The target was a SCO1-SenC family protein from Xanthomonadaceae.

Target sequence: MARGMDFYLYDTEGTPRPLRSFRGKALVLFFGFTHCPDVCPTTLARAAQVKRKLGADAAKVQFAFATLDPQRDKPNVLRTYVKAFDPDFIGLTGSEGDIRVAAGNLKVSYAKVPMGPTYTIDHSTRSFLFDRDGQLRVGLAHEQTVDSVVHDIRQVL

Starting sequence of the 67-residue minibinder: SRKKKIIKEMKKLLKEMQKIAKKNPGLKKEVKNKVILLEFVEEGKVYDPEAFLEFFKNYLKEIKALQ

Co-folded model of the target and the binder:
């Protein structure tokens, strides 16, 4: 991933959370949505297990879930969803435009797909690992094991 | 236990979601998400089962409004 991969989003309390606001901690960022059938809950459950296995090192890492679906993932819904996996996980949101820019900067593709009275979103499944200085160090594949993700995180602490 | 009571209620809500999804096939994948979440609660893979119960309640309200 090239230098200058950046984003500007808001947490579920409306506080701006640009990439620079995470300086001092590694950041694990995943783009998804709460209506996602499988990949998103599986990724968040893996993240919770990774955090637990990090032990004391967990204090050096922020896990964040950025919604691709601000229309349905309103702040209270998004907050409830992410914190159900772990109390320290944060949800990130913004306008449709904010999300398009953030996803575009990180080369996350996504598209709404109609599903009768509702829709789904096809999207990239990779998580992003930024180091404490905000440098994107590696993409974390959906298929990686808990131990493999812990290893990658510890390389950038 | 509180967790056992939560799981029992989540299963009840899931049955209601599945009934709606039979009449609205486009919802079947979303309801699969709720099956997976329930499994994570049963397996102890989540921090706050009560938050997932709240999520289930809110989701059921949402899809009832689509009917």

All structures and effects on binding described here came from computational prediction, so they are plausible estimates rather than measurements.

The first design carried K32M, in the binder's second helix, and was predicted to bind about as well as the starting sequence. K32 had only grazed target P37 and D38, and methionine kept just a faint contact with P37. Nearby, binder E30 settled against target T118. Position 32 seemed too peripheral for its charge to matter much, and the starting sequence remained the parent.

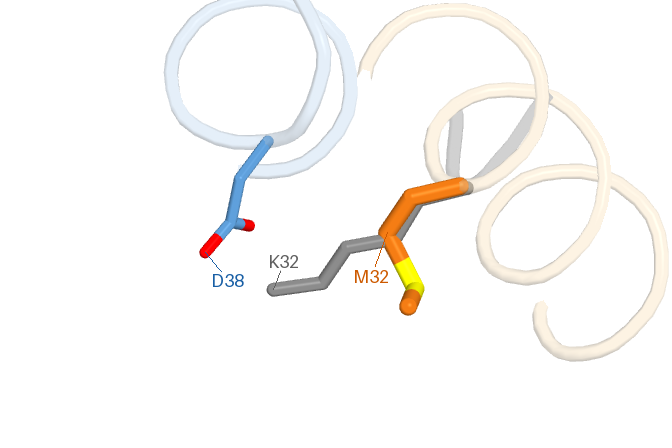
K32M beside target D38, with the old side chain in gray, the new one in orange and the target in blue. Here and below, any dashes link polar atoms that lie close in one sampled model; the text goes by what most predictions agree on, which may be fewer bonds.

With E30T, predicted affinity decreased. In the parent sequence, E30 lay against target H35, formed a salt bridge with target R72 and hydrogen-bonded to target T118. Threonine kept only the H35 contact. Being short and uncharged, it probably could neither reach T118 nor replace the pairing with arginine, and the mutation was dropped.

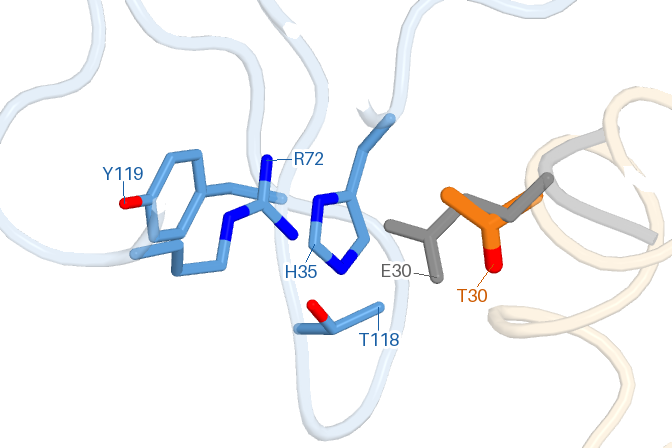
E30T with target H35, R72, T118 and Y119.

F40M, further along the second helix, outperformed the parent sequence in silico. The phenylalanine had rested on P41, T42 and A45 of a target helix. Methionine retained P41 and A45 and gave up T42, while binder L37 gained a contact with P41. A flexible hydrophobic chain may have fitted these small residues more easily than a rigid ring, letting its neighbor move in. F40M was carried forward.

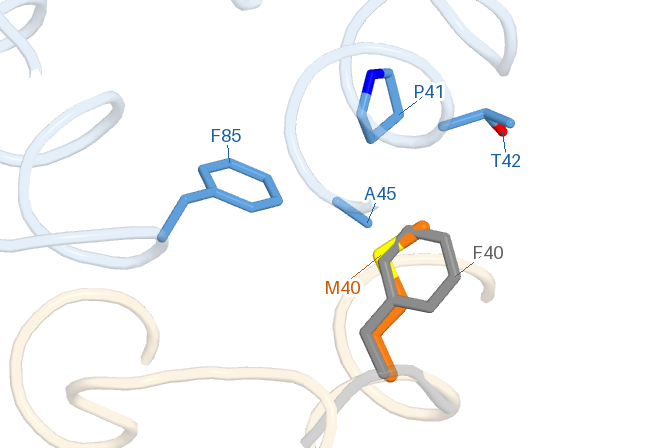
F40M with target P41, T42, A45 and F85.

The double mutation N33Q+Y47K left predicted affinity essentially unchanged. Binder N33 had contacted target C36 and P37 and hydrogen-bonded to the C36 backbone; the longer glutamine preserved all this and also bonded to the backbone of target T34. In the binder's loop, K47 kept the tyrosine's backbone hydrogen bond to target A84 and its contacts with D86 and P87, but lost F85. It formed a salt bridge with target D86 while approaching the like charge of target K51. Gains and losses may have cancelled, and the pair was not kept.

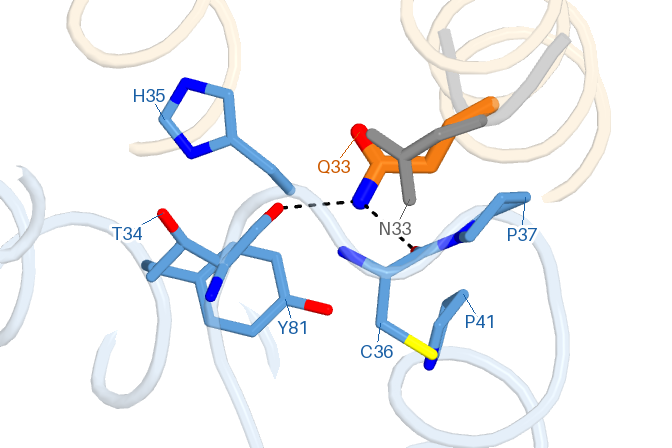
N33Q with target T34, H35, C36, P37, P41 and Y81.

Y47K alone was predicted to bind worse than the parent sequence. Lysine again held the backbone bond to target A84, lost the tyrosine's contact with target F85 and sat near target K51, this time without a salt bridge to D86. Lost aromatic packing and unrelieved repulsion were plausible costs, so Y47 stayed. The comparison also suggested that N33Q had offset a penalty in the previous design.

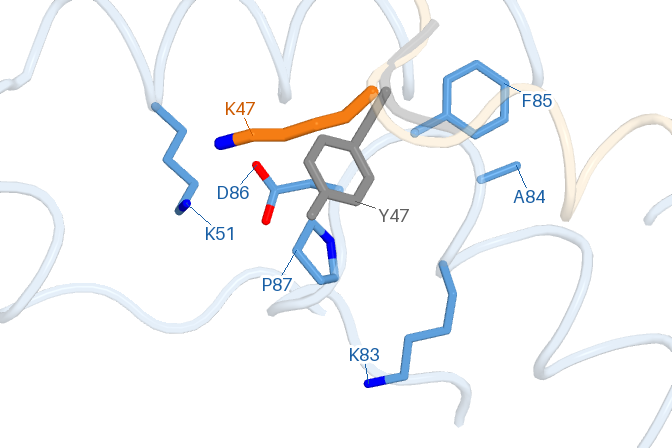
Y47K with target K51 and the stretch from K83 to P87.

E62I, in the third helix, made no appreciable difference in silico. The glutamate had hydrogen-bonded to target H35, whereas isoleucine found no lasting partner on the target. Elsewhere, binder L37 picked up a contact with target Y81. Either the hydrogen bond was worth little, as is common for bonds exposed to water, or the new contact made up for it. The parent sequence kept E62.

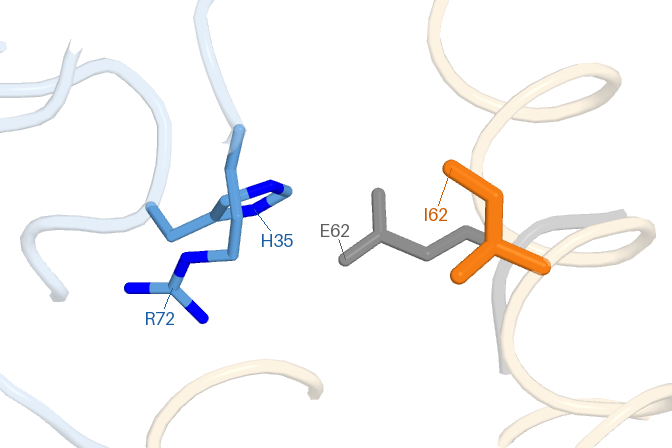
E62I with target H35 and R72.

The F52M design was expected to be a stronger binder. Both the old and the new side chain at this third-helix position lay against target A84 and F85, so the contacts did not explain the gain. Methionine may simply have adapted better to the same hydrophobic patch. F52M joined F40M in the parent sequence.

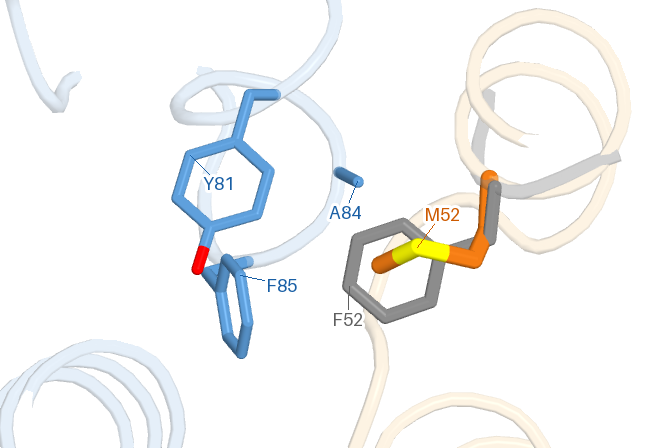
F52M with target Y81, A84 and F85.

Y47K+D48N performed on a par with that new parent in silico. K47 kept the backbone bond to target A84 and the contacts with F85 and D86, exchanged target P87 for target R52, and formed a salt bridge with D86, though it was again close to target K51. N48 touched A84 and bonded to it through the backbone just as aspartate had, and binder V46 gained a contact with target F85. Because D48N was not tried alone and the parent had changed, the absence of the earlier Y47K penalty could not be credited to it. Neither mutation was retained.

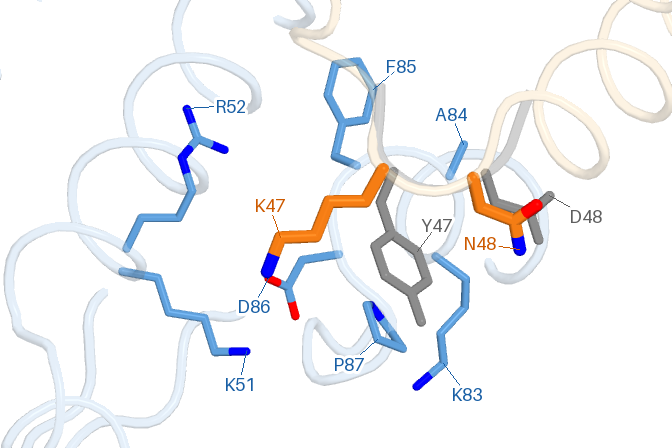
Y47K+D48N with target K51, R52 and K83 through P87.

Predicted affinity increased with N58W. The asparagine, in the third helix, had scarcely reached target V77, whereas tryptophan lay against both V77 and H35. The second helix adjusted too: binder E30 gained target P37, and binder N33 gained target P41 and a hydrogen bond to the D38 backbone. Meanwhile binder L27 drew away from target T118, and E30 lost its salt bridge to R72 and its hydrogen bond to T118. The surface buried by the large indole ring probably helped outweigh those losses. N58W was carried forward.

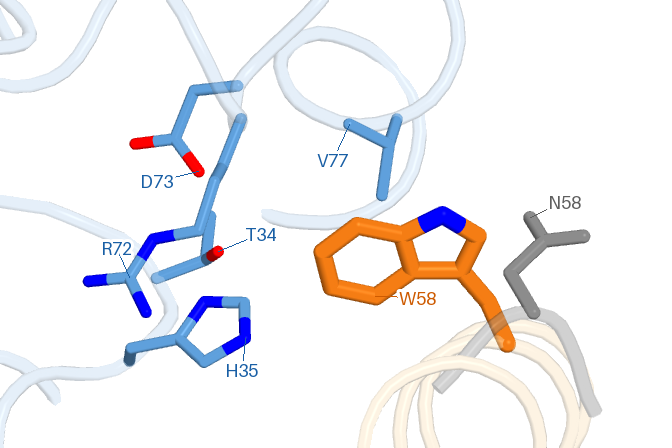
N58W with target T34, H35, R72, D73 and V77.

F55L was predicted to bind neither better nor worse. The phenylalanine had spanned target T34, V77 and Y81, while the smaller leucine sat on T80 and Y81. Binder L27 and K29 gained contacts with target P117 and M115, respectively, and binder Y59 bonded to the backbone of target T34, but the contacts that E30 and N33 had acquired with N58W disappeared. The interface apparently accommodated a smaller hydrophobic residue by redistributing its contacts. F55 stayed.

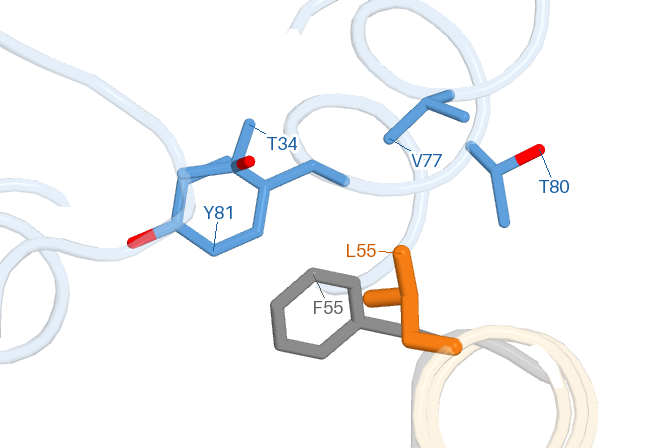
F55L with target T34, V77, T80 and Y81.

Predicted affinity held steady with G44N, in the loop between the second and third helices. Neither glycine nor asparagine made a persistent contact with the target, which probably explained the indifference. Binder E54 lost its contact with target T80 at no evident cost. The mutation was not kept.

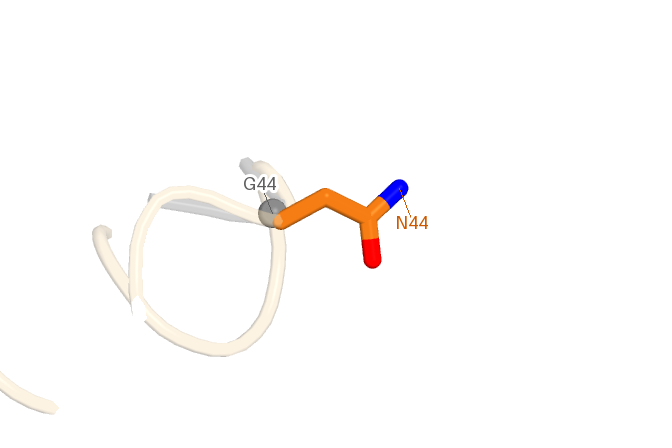
G44N, with no target residue near enough to be drawn.

L27F+N33Q outperformed the parent sequence in silico. Where leucine had only brushed target T118, F27 lay against both P117 and T118. Q33 gave up the asparagine's contact with target P41 and its bond to the D38 backbone, instead bonding to the backbone of T34 and C36 and resting on C36 and P37. Binder E30 recovered its salt bridge with target R72 and its hydrogen bond to T118, and now leaned on T118 rather than P37. Binder L37 and L66 lost contacts with target F85 and P117, respectively. Both the larger ring and the longer amide could have helped, but neither was tested alone, and they entered the parent sequence together.

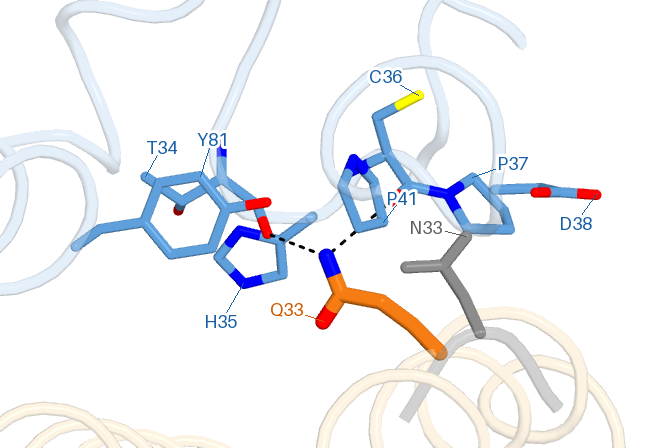
N33Q with target T34 through D38, P41 and Y81.

D48I was predicted to bind far worse. The aspartate had nestled against target A84 and shared a backbone hydrogen bond with it. Isoleucine made no stable contact with the target, and the whole binder took up a different pose. Since asparagine had preserved these contacts in Y47K+D48N, the lost negative charge was probably not the main cause. Aspartate and asparagine both suit tight turns and the starts of helices, so the branched, hydrophobic isoleucine may have disfavored the loop shape that presented the backbone to A84. D48 was retained.

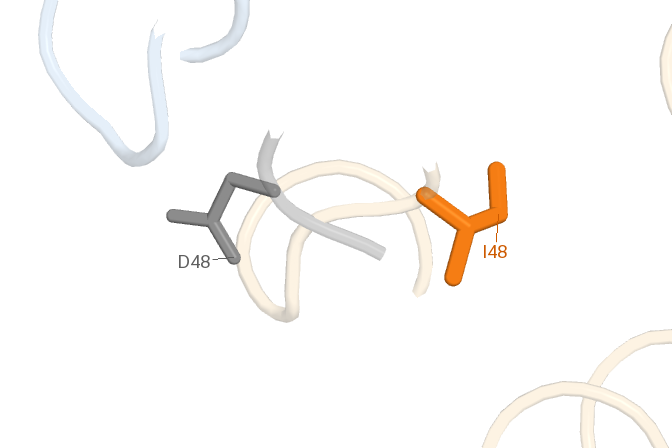
D48I, with the old binder laid onto the new pose and no target residue near enough to be drawn.

The Y47R design was expected to bind about as strongly as its parent. Arginine preserved the tyrosine's backbone bond to target A84 and its contacts with F85, D86 and P87, and added a salt bridge to D86 while lying near target K51. Binder Q33, V46 and M52 gained contacts with target P41, F85 and A84, respectively. As in the lysine designs that matched their parents, pairing with D86 may have balanced the nearby positive charge. Y47 remained in place.

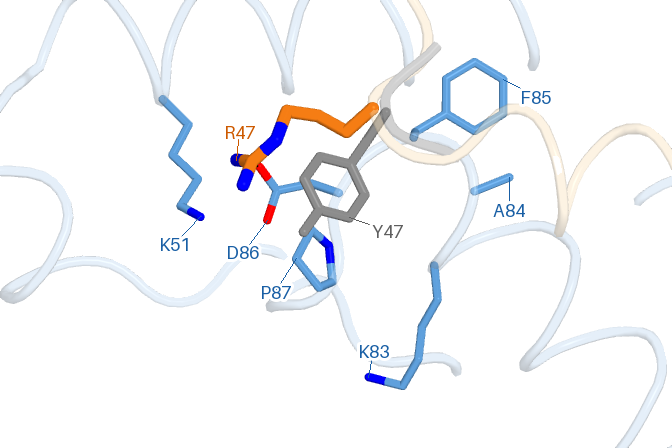
Y47R with target K51 and K83 through P87.

Q33Y underperformed in silico. Tyrosine lay against target P37 and D38, but lost the glutamine's contact with C36 and its hydrogen bonds to the T34 and C36 backbone. Binder I36 also lost its contact with target D38. This target loop seemed to favor an amide able to bond to its backbone, as both asparagine and glutamine had done, over a bulky ring. The parent sequence kept Q33.

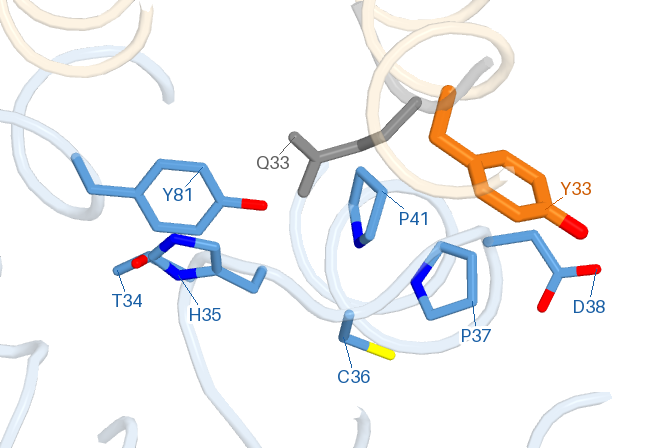
Q33Y with target T34 through D38, P41 and Y81.

E54H left predicted affinity about where it was. The glutamate had rested against target T80, and histidine only skimmed it. This agreed with the G44N design, in which the same contact had vanished without a penalty, and suggested that it contributed little. The mutation was not adopted.

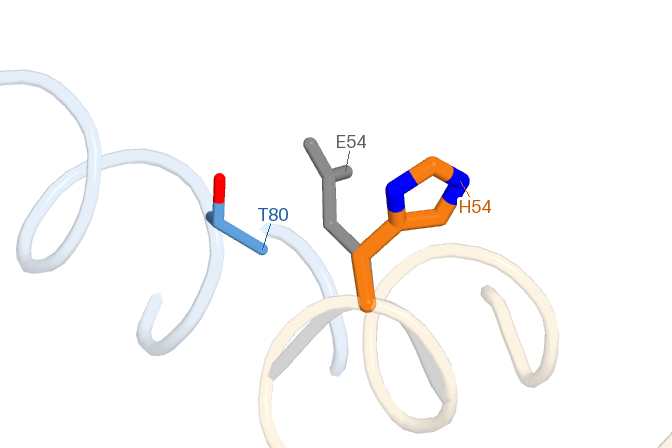
E54H with target T80.

The best design overall carried L27F+N33Q+F40M+F52M+N58W. It was predicted to bind far better than the starting sequence, and its interface was modelled with confidence.

Final sequence: SRKKKIIKEMKKLLKEMQKIAKKNPGFKKEVKQKVILLEMVEEGKVYDPEAMLEFFKWYLKEIKALQ

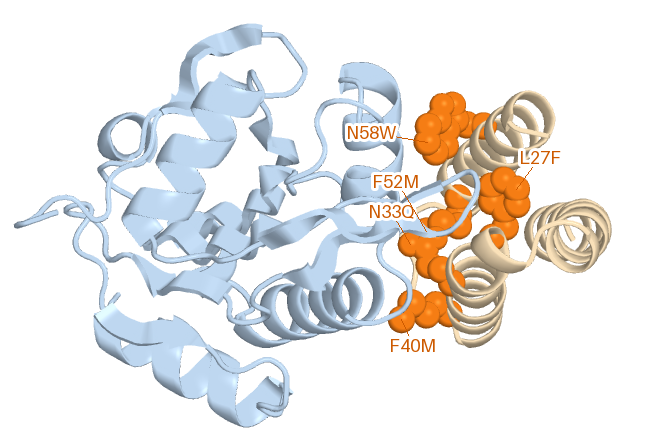
The final complex, with the target in pale blue, the binder in pale orange and the side chains that differ from the start as orange spheres.

Taken together, the predictions favored a binder whose second helix met the target's T34 to D38 loop with polar side chains of sufficient reach. Glutamine at binder position 33 bonded to that loop's backbone, and glutamate at 30 lay on target H35 while reaching R72 and T118. Phenylalanine at 27 covered target P117 and T118, although its benefit was seen only together with Q33.

Hydrophobic contacts carried much of the remaining interface. Methionine was favored over phenylalanine at binder position 40, against target P41 and A45, and at 52, against target F85. Position 58 favored a large tryptophan across target H35 and V77, while 55 accepted either phenylalanine or leucine against target Y81. In the binder's loop, Y47 and D48 held target A84 through backbone hydrogen bonds, and position 48 appeared to need a small polar residue such as aspartate or asparagine.

The predictions argued most strongly against isoleucine at binder position 48, and also against a short, neutral threonine at 30 or a bulky tyrosine at 33. Designs with a positive charge at 47, near target K51, at best matched their tyrosine parents, and only when the charge paired with target D86. The mutations tried at binder positions 32, 44, 54 and 62 made little difference to predicted affinity.